# Fitting a nanobody around a tryptophan

A tryptophan on a loop is the landmark of this site on a TNase-like domain-containing protein from unclassified Spirochaetota. The binder is a nanobody. All structures and outcomes here are computed, not measured.

Target sequence: MPRALVVRCVDGDTIYVALPRPPEGLGTRERLRLIGVDSPEARQESPTVRQLALAASEFTRRRLEGRIVHLAGDWQRRDRYGRLLAYVYLPDGSCHNAELLREGFAHAYTRFPFQFLEEFRALEAAARRQGRGLWATDGPEKPYRAPVR

Starting nanobody: DVQLVESGGGLVHPGGSLRLSCAASGRTSSIYMMGWFRQAPGKDREFVAAIKSKSGRLYYADSVQGRFTISRDNDKNSVYLQMNSLKPEDTAVYYCAAHRRRRGSIGGITRVYWGRGTQVTVSS

Predicted structure:
């Protein structure tokens, strides 16, 4: 189970990591896409969605940037853009992918199969019921919709 | 623990069809998903299609949606990939994969079993 340094957070669901001794099939630097989650991007047209995208990005940065994390894979190693697909675990054992959902900073992305698909759906559903992050009722703004990937 | 054997590959003209089969044997009771990946020369292995063992829910890559159909044998731990309207871009080695659920562990290596692959070539 490889350890990696989080070099930079691109947005809520995408980071750059460095692996000083990468296992076979991984590079020393990887653009990493978190499995099973889809956070809003800051380039969205809606000002409300843009603010939520910045909050999701900050959440990921505060938890991950500059830290050593553990990467776990699933059966699909890379997406069609060549990004490494992984679960990211902090030293306290928490899964950042799951925390994004629990705190309402991402939509469960279930278009592709992965081991924790049903668990991630349940986490999103709970965040929606609790009105967290993306699911807060704050007016007639256009609701967030996950882009197709 | 689990062995996967693919069959049904071959050479076919563009627009043609092939049906791939994958038979699973061994400790198959913990398999929660089976599917197909493919790898063209010089490229990473990519997802094609999957079927969830319990629910029967189907998943397809965008590039094959509407052309390929995954199915399974009710009683035999076999999955099939019916490939229609084949294109030269579908040329690859096709691998059967079986995903076993790791109980009690989120931080461990996910156990995935792979077949040896079967060649599909789509050429004029």
């Amino acid at each position: 189970m490889p350890r990696a340094l989080v070099v930079r957070c691109v947005d809520g669901d995408t980071i750059y990591v460095a692996l000083p001794r990468p296992p076979e099939g991984l590079g020393t630097r990887e653009r990493l896409r978190l499995i099973g989650v889809d956070s809003p991007e800051a380039r969205q047209e809606s000002p409300t969605v843009r603010q939520l995208a910045l909050a999701a990005s900050e959440f990921t940065r505060r938890r991950l940037e500059g830290r050593i994390v553990h990467l776990a894979g699933d059966w699909q190693r890379r997406d069609r853009y060549g990004r490494l697909l992984a679960y990211v675990y902090l030293p306290d054992g928490s899964c950042h992918n799951a925390e994004l959902l629990r705190e309402g900073f991402a939509h469960a992305y279930t278009r592709f199969p992965f081991q924790f698909l049903e668990e991630f759906r349940a986490l999103e559903a709970a965040a929606r019921r609790q009105g967290r992050g993306l699911w807060a009722t704050d007016g007639p703004e256009k609701p967030y919709r996950a882009p197709v990937r | 623990d689990v062995q996967l054997v693919e069959s049904g590959g071959g050479l076919v003209h563009p627009g043609g069809s092939l049906r791939l089969s994958c038979a699973a044997s061994g400790r198959t009771s913990s398999i929660y998903m089976m599917g197909w990946f493919r790898q063209a020369p010089g490229k990473d292995r990519e997802f094609v299609a999957a079927i969830k063992s319990k629910s029967g829910r189907l998943y397809y890559a965008d590039s094959v949606q509407g052309r390929f159909t995954i199915s399974r044998d009710n009683d035999k731990n076999s999955v099939y990939l019916q490939m229609n309207s084949l294109k030269p871009e579908d040329t690859a080695v096709y691998y059967c994969a079986a995903h076993r659920r790791r109980r009690g562990s989120i931080g461990g290596i996910t156990r995935v079993y792979w077949g040896r692959g079967t060649q599909v070539t789509v050429s004029s």

Numbering runs sequentially along each chain, without an antibody scheme. The tryptophan is target W75, initially surrounded by binder M33, F37, A50, A97, H99 and V112. Every mutation is in the binder, and each variant is compared with its parent, the best design so far.

## 1. A50V, Y59N and I106L

What would you expect from A50V, Y59N and I106L together? Weaker predicted binding.

In the parent, CDR2 residue A50 touches target W75, its neighbour Y59 covers target P113 and L117, and I106 in CDR3 rests on target F116. The variant has no reliable pose, and no single mutation can be blamed.

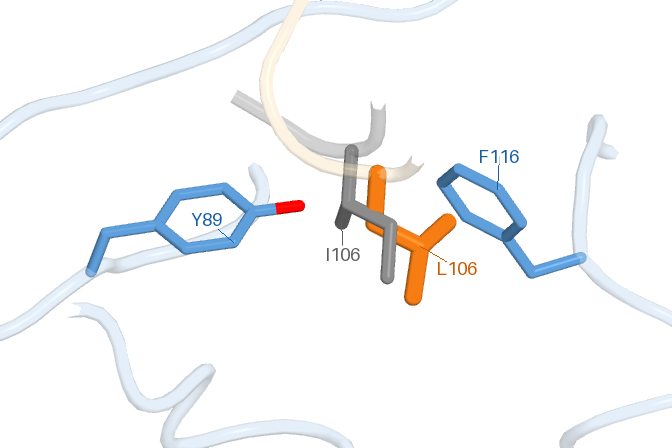
I106L laid onto the parent's pose near target Y89 and F116, with the old side chain gray, the new one orange and target residues blue. Only one of the repeated predictions is pictured each time, with dashes for its possible hydrogen bonds; the description keeps to bonds found in a majority of the models.

## 2. A97L

Does A97L improve the fit? No, predicted binding worsens.

A97, at the base of CDR3, lies against target W75. Leucine may be too bulky there, although its contacts cannot be modelled with confidence.

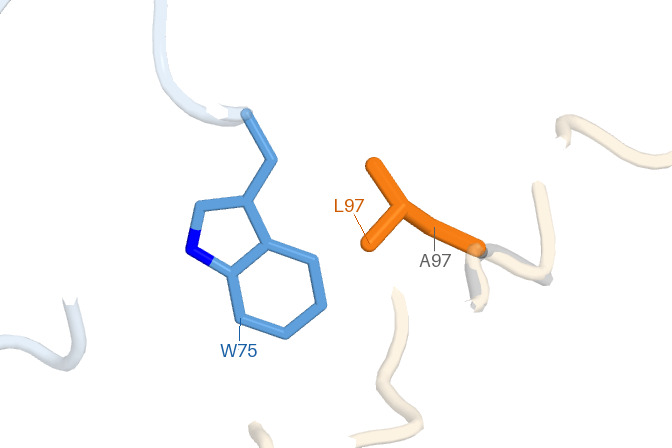
A97L laid onto the parent's pose, beside target W75.

## 3. I106V

Would I106V destabilise the complex? Yes, that is the prediction.

I106 touches target F116 and makes a backbone hydrogen bond to target Y89. Valine is one carbon smaller, but with its placement uncertain, the contacts cannot explain the loss.

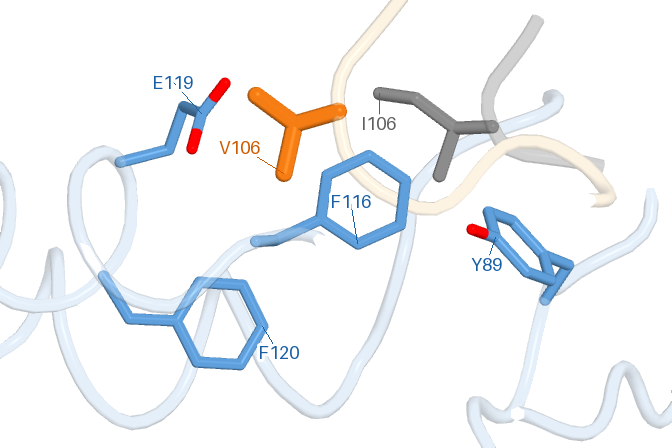
I106V laid onto the parent's pose, near target Y89, F116, E119 and F120.

## 4. R57L

What should R57L do? Expect weaker binding.

R57 in CDR2 sits near target R121, so leucine removes a pairing of like charges. Yet no dependable pose emerges, and the cause remains unclear.

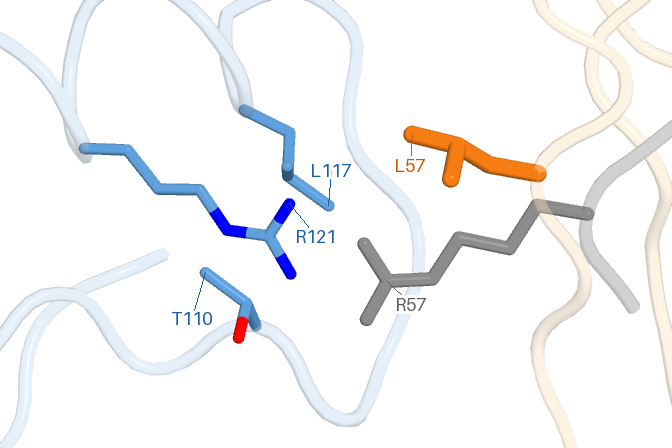
R57L with target T110, L117 and R121.

## 5. R101K and G107P

Do R101K and G107P improve complementarity? No, computed binding worsens.

In the parent's CDR3, R101 forms a salt bridge with target E119, and G107 grazes target A72 and Y89. Lysine keeps the charge and proline restricts the backbone, but the uncertain structure implicates neither in particular.

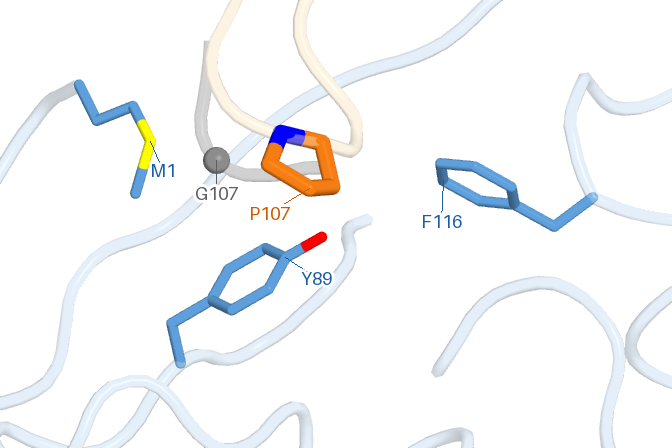
G107P with target M1, Y89 and F116.

## 6. I106P and G107H

Would I106P with G107H destabilise the complex? Yes, it is predicted to be less stable.

Both mutations restrict the CDR3 stretch beside target Y89, and proline has no backbone NH to donate. The loop may be distorted, though no trustworthy pose confirms this.

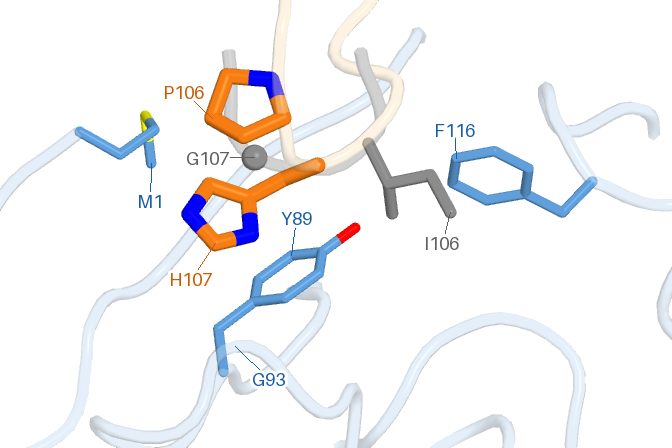
G107H and I106P with target M1, Y89, G93 and F116.

## 7. Y32K

What would you expect from Y32K? Stronger predicted binding, making this the new parent.

In CDR1, tyrosine simply leans on target Q115. Lysine hydrogen-bonds to that residue's backbone and forms a salt bridge with target E119, so a flexible positive side chain appears to suit this acidic spot. Binder R101 gives up its own bridge to E119, and I106 loses its bond to target Y89.

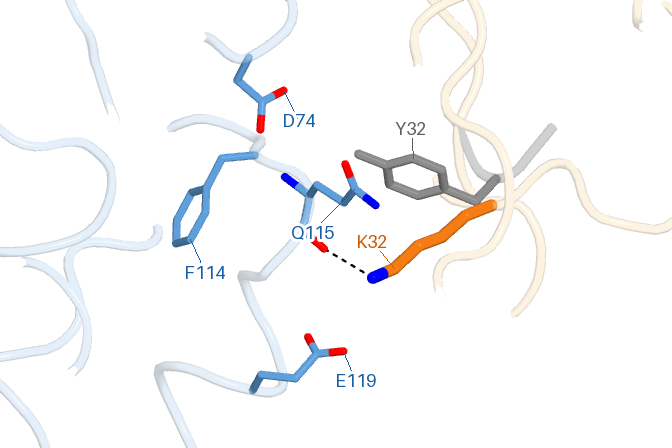
Y32K with target D74, F114, Q115 and E119.

## 8. G107P

Does G107P alone improve the fit? No, modelled binding worsens.

Glycine only brushes target Y89 and F116, whereas proline packs against both and makes a backbone hydrogen bond to Y89. However, binder I106 leaves F116, H99 leaves target F114, and R57 loses a hydrogen bond to target T110. In this parent, those losses may outweigh the local gain.

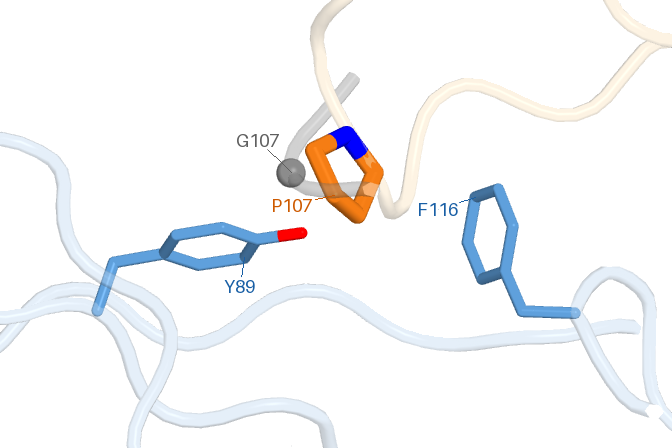
G107P with target Y89 and F116.

## 9. A50R, G107Q and G108Y

Would A50R, G107Q and G108Y destabilise the complex? Yes, severely, according to the prediction.

A long, charged side chain replaces the alanine against target W75, and two CDR3 glycines near target Y89 and F116 gain bulk. Crowding is plausible at either site, but the variant cannot be confidently placed.

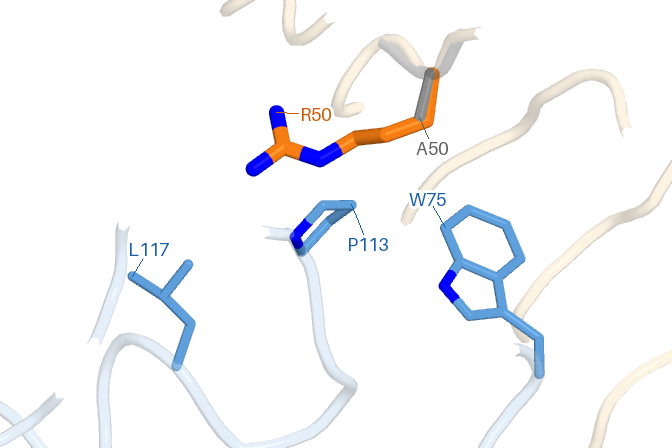
A50R laid onto the parent's pose, near target W75, P113 and L117.

## 10. K52F and G104L

What should K52F and G104L do together? Expect stronger binding, and both carry forward.

In CDR2, position 52 trades a salt bridge with target E118 for packing on target P113 and L117. In CDR3, G104 has no lasting contact, but leucine reaches target C95, F116 and F120 and makes a backbone hydrogen bond to Y89. The pose shifts, and binder D44 loses its salt bridge with target R78. Covering nonpolar surface probably repays the lost bridges, though the two mutations' shares are unknown.

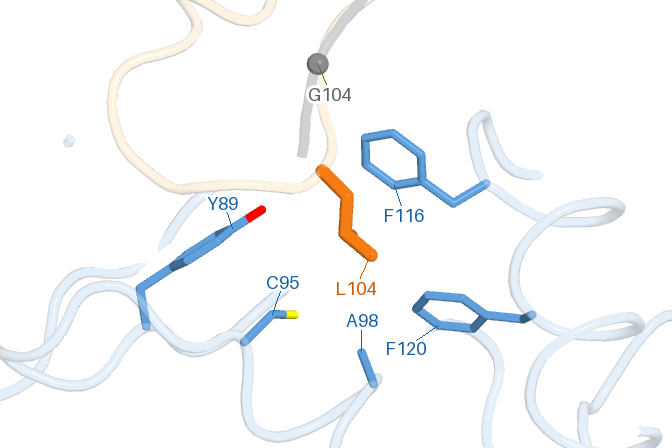
G104L with target Y89, C95, A98, F116 and F120, the old binder laid onto the new pose.

## 11. G35L, L104F and T110S

Do G35L, L104F and T110S improve complementarity? No, predicted binding is far worse.

L35 in CDR1 reaches target P113, and S110 in CDR3 hydrogen-bonds to target Q115. F104 keeps target F116 but exchanges C95 and F120 for A98 and E119. Meanwhile binder M33 and A50 lose target W75, although F47 gains it. The added bulk may disturb both nonpolar patches.

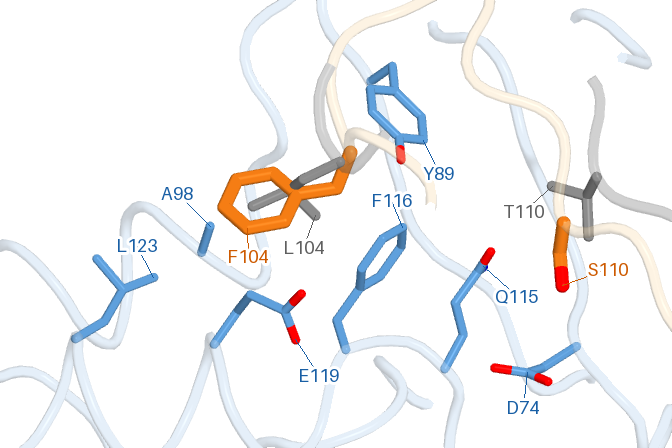
L104F and T110S with target D74, Y89, A98, Q115, F116, E119 and L123.

## 12. I106L

Would I106L alone destabilise the complex? No, predicted stability is about the same, and the parent stays.

I106 now touches target M1, H70 and Y89, while leucine retains only Y89. The other two contacts seem to matter little in this pose.

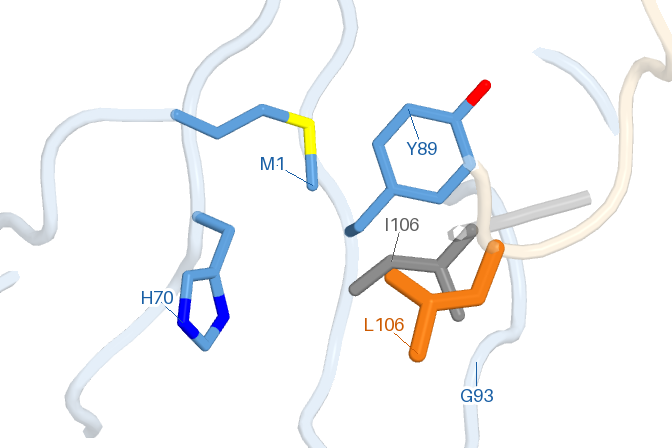
I106L with target M1, H70, Y89 and G93.

## 13. H99Q

What would you expect from H99Q? Stronger computed binding, so this variant becomes the parent.

In CDR3, histidine hydrogen-bonds to target D74 and touches W75 and Q115. Glutamine keeps the D74 bond and W75 contact, and adds a hydrogen bond to Q115. Its flexible amide, both donor and acceptor, probably serves the two polar partners better.

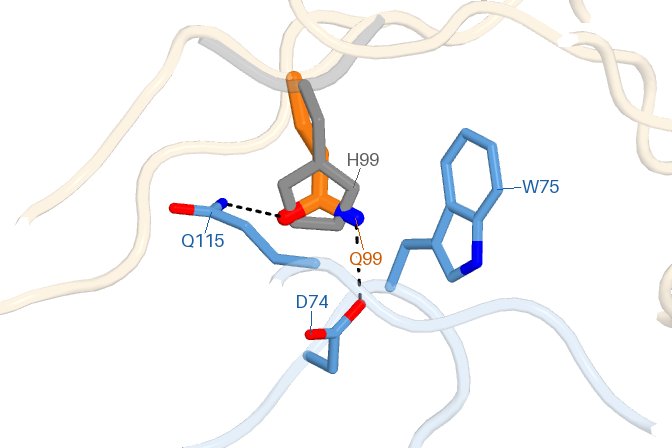
H99Q with target D74, W75 and Q115.

## 14. Q99W, L104S and S105G

Do Q99W, L104S and S105G improve the fit? No, modelled binding falls sharply.

W99 still bonds to target D74 but loses the hydrogen bond to Q115. S104 abandons the leucine's patch on target C95, F116 and F120, while position 105 remains marginal. The pose shifts, taking binder M33 off target W75. Lost nonpolar packing is a likely contributor, though no mutation is isolated.

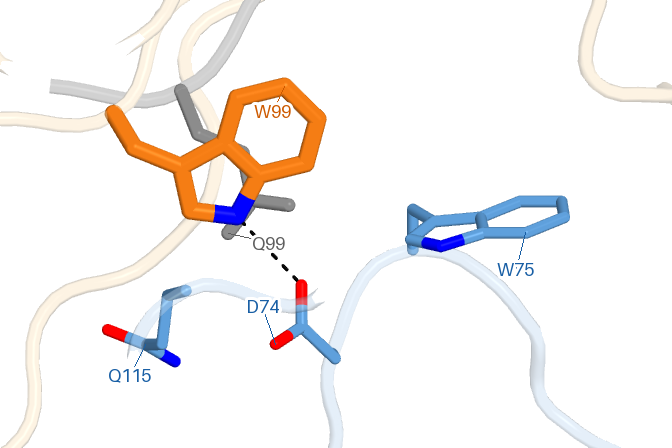
Q99W with target D74, W75 and Q115.

## 15. Y59R

Would Y59R destabilise the complex? Yes, the predicted loss is large.

Tyrosine covers target P113 and L117. Arginine leaves them, hydrogen-bonds to target T110 and brings positive charge near target R121. Binder R57 gains a salt bridge with target E118, but R100 loses its backbone bond to target Q115. The new polar contacts apparently cannot replace the ring's packing.

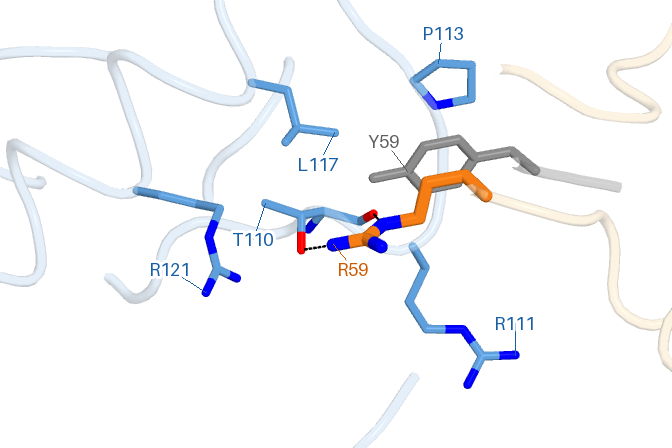
Y59R with target T110, R111, P113, L117 and R121.

## 16. G107P, I109P and T110I

What should G107P, I109P and T110I do together? Expect stronger binding, and all three enter the parent.

P107 settles on target Y89 and G93, and P109 firms up a faint contact with target M1. At binder position 110, isoleucine exchanges threonine's hydrogen bond to the backbone of target G73 for packing on G73, D74, Y87, Q115 and F116. Binder L104 loses its bond to target Y89.

A closer-fitting, stiffer CDR3 may explain the gain. G107P alone fares worse in variant 8, so its value may depend on context, or the other mutations may offset it.

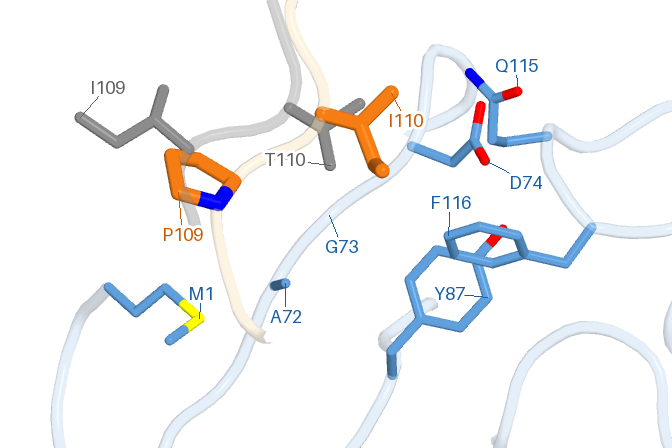
T110I and I109P with target M1, A72, G73, D74, Y87, Q115 and F116.

## 17. S55N

Does S55N improve complementarity? No, predicted binding is essentially unchanged, and serine stays.

In CDR2, serine skims target E118, while asparagine hydrogen-bonds to it. That bond may offer little over bonding to water.

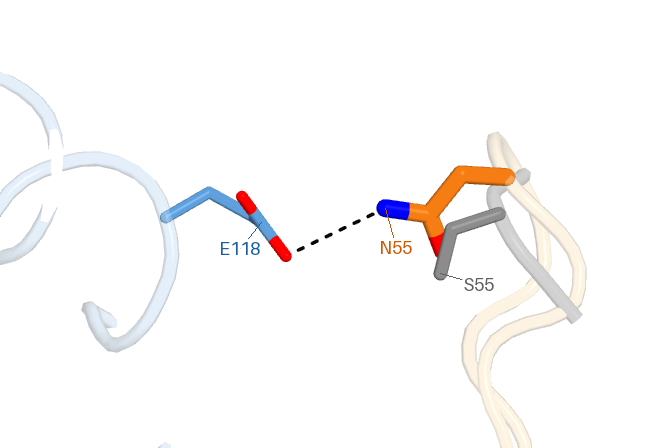
S55N with target E118.

## What this target wants

Variant 16 is the best overall, predicted to bind far better than the start and with a confidently modelled interface. It carries Y32K, K52F, H99Q, G104L, G107P, I109P and T110I.

Final nanobody: DVQLVESGGGLVHPGGSLRLSCAASGRTSSIKMMGWFRQAPGKDREFVAAIFSKSGRLYYADSVQGRFTISRDNDKNSVYLQMNSLKPEDTAVYYCAAQRRRRLSIPGPIRVYWGRGTQVTVSS

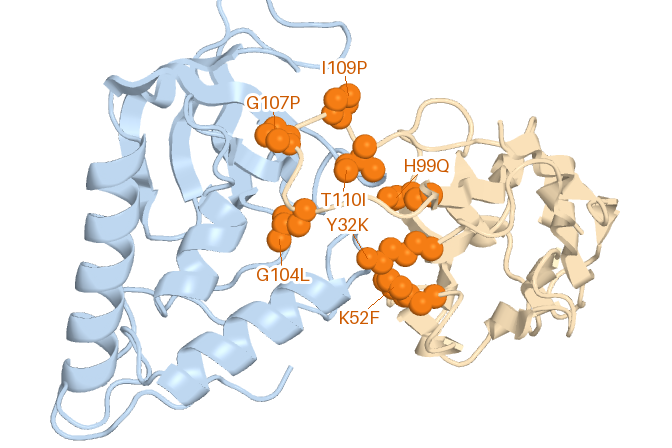
The final complex, with the target pale blue, the binder pale orange and side chains that differ from the start as orange spheres.

The predictions favor nonpolar cover in three places. Target W75 is enclosed by binder M33, F37 and V112, with small alanines at 50 and 97. Target P113 and L117 take the aromatic rings of F52 and Y59. Target F116 takes the aliphatic L104 and I110, with prolines at 107 and 109 lying against the nearby surface. Of these, the new residues are supported only in combination.

Two polar choices are favored individually: lysine at 32 for target Q115 and E119, and glutamine at 99 for target D74 and Q115.

The predictions argue against enlarging A97, removing R57 in favor of leucine, or putting arginine at 59. More tentatively, they disfavor enlarging A50 or replacing L104 with serine or phenylalanine. An extra hydrogen bond or salt bridge is not expected to help if it costs established packing.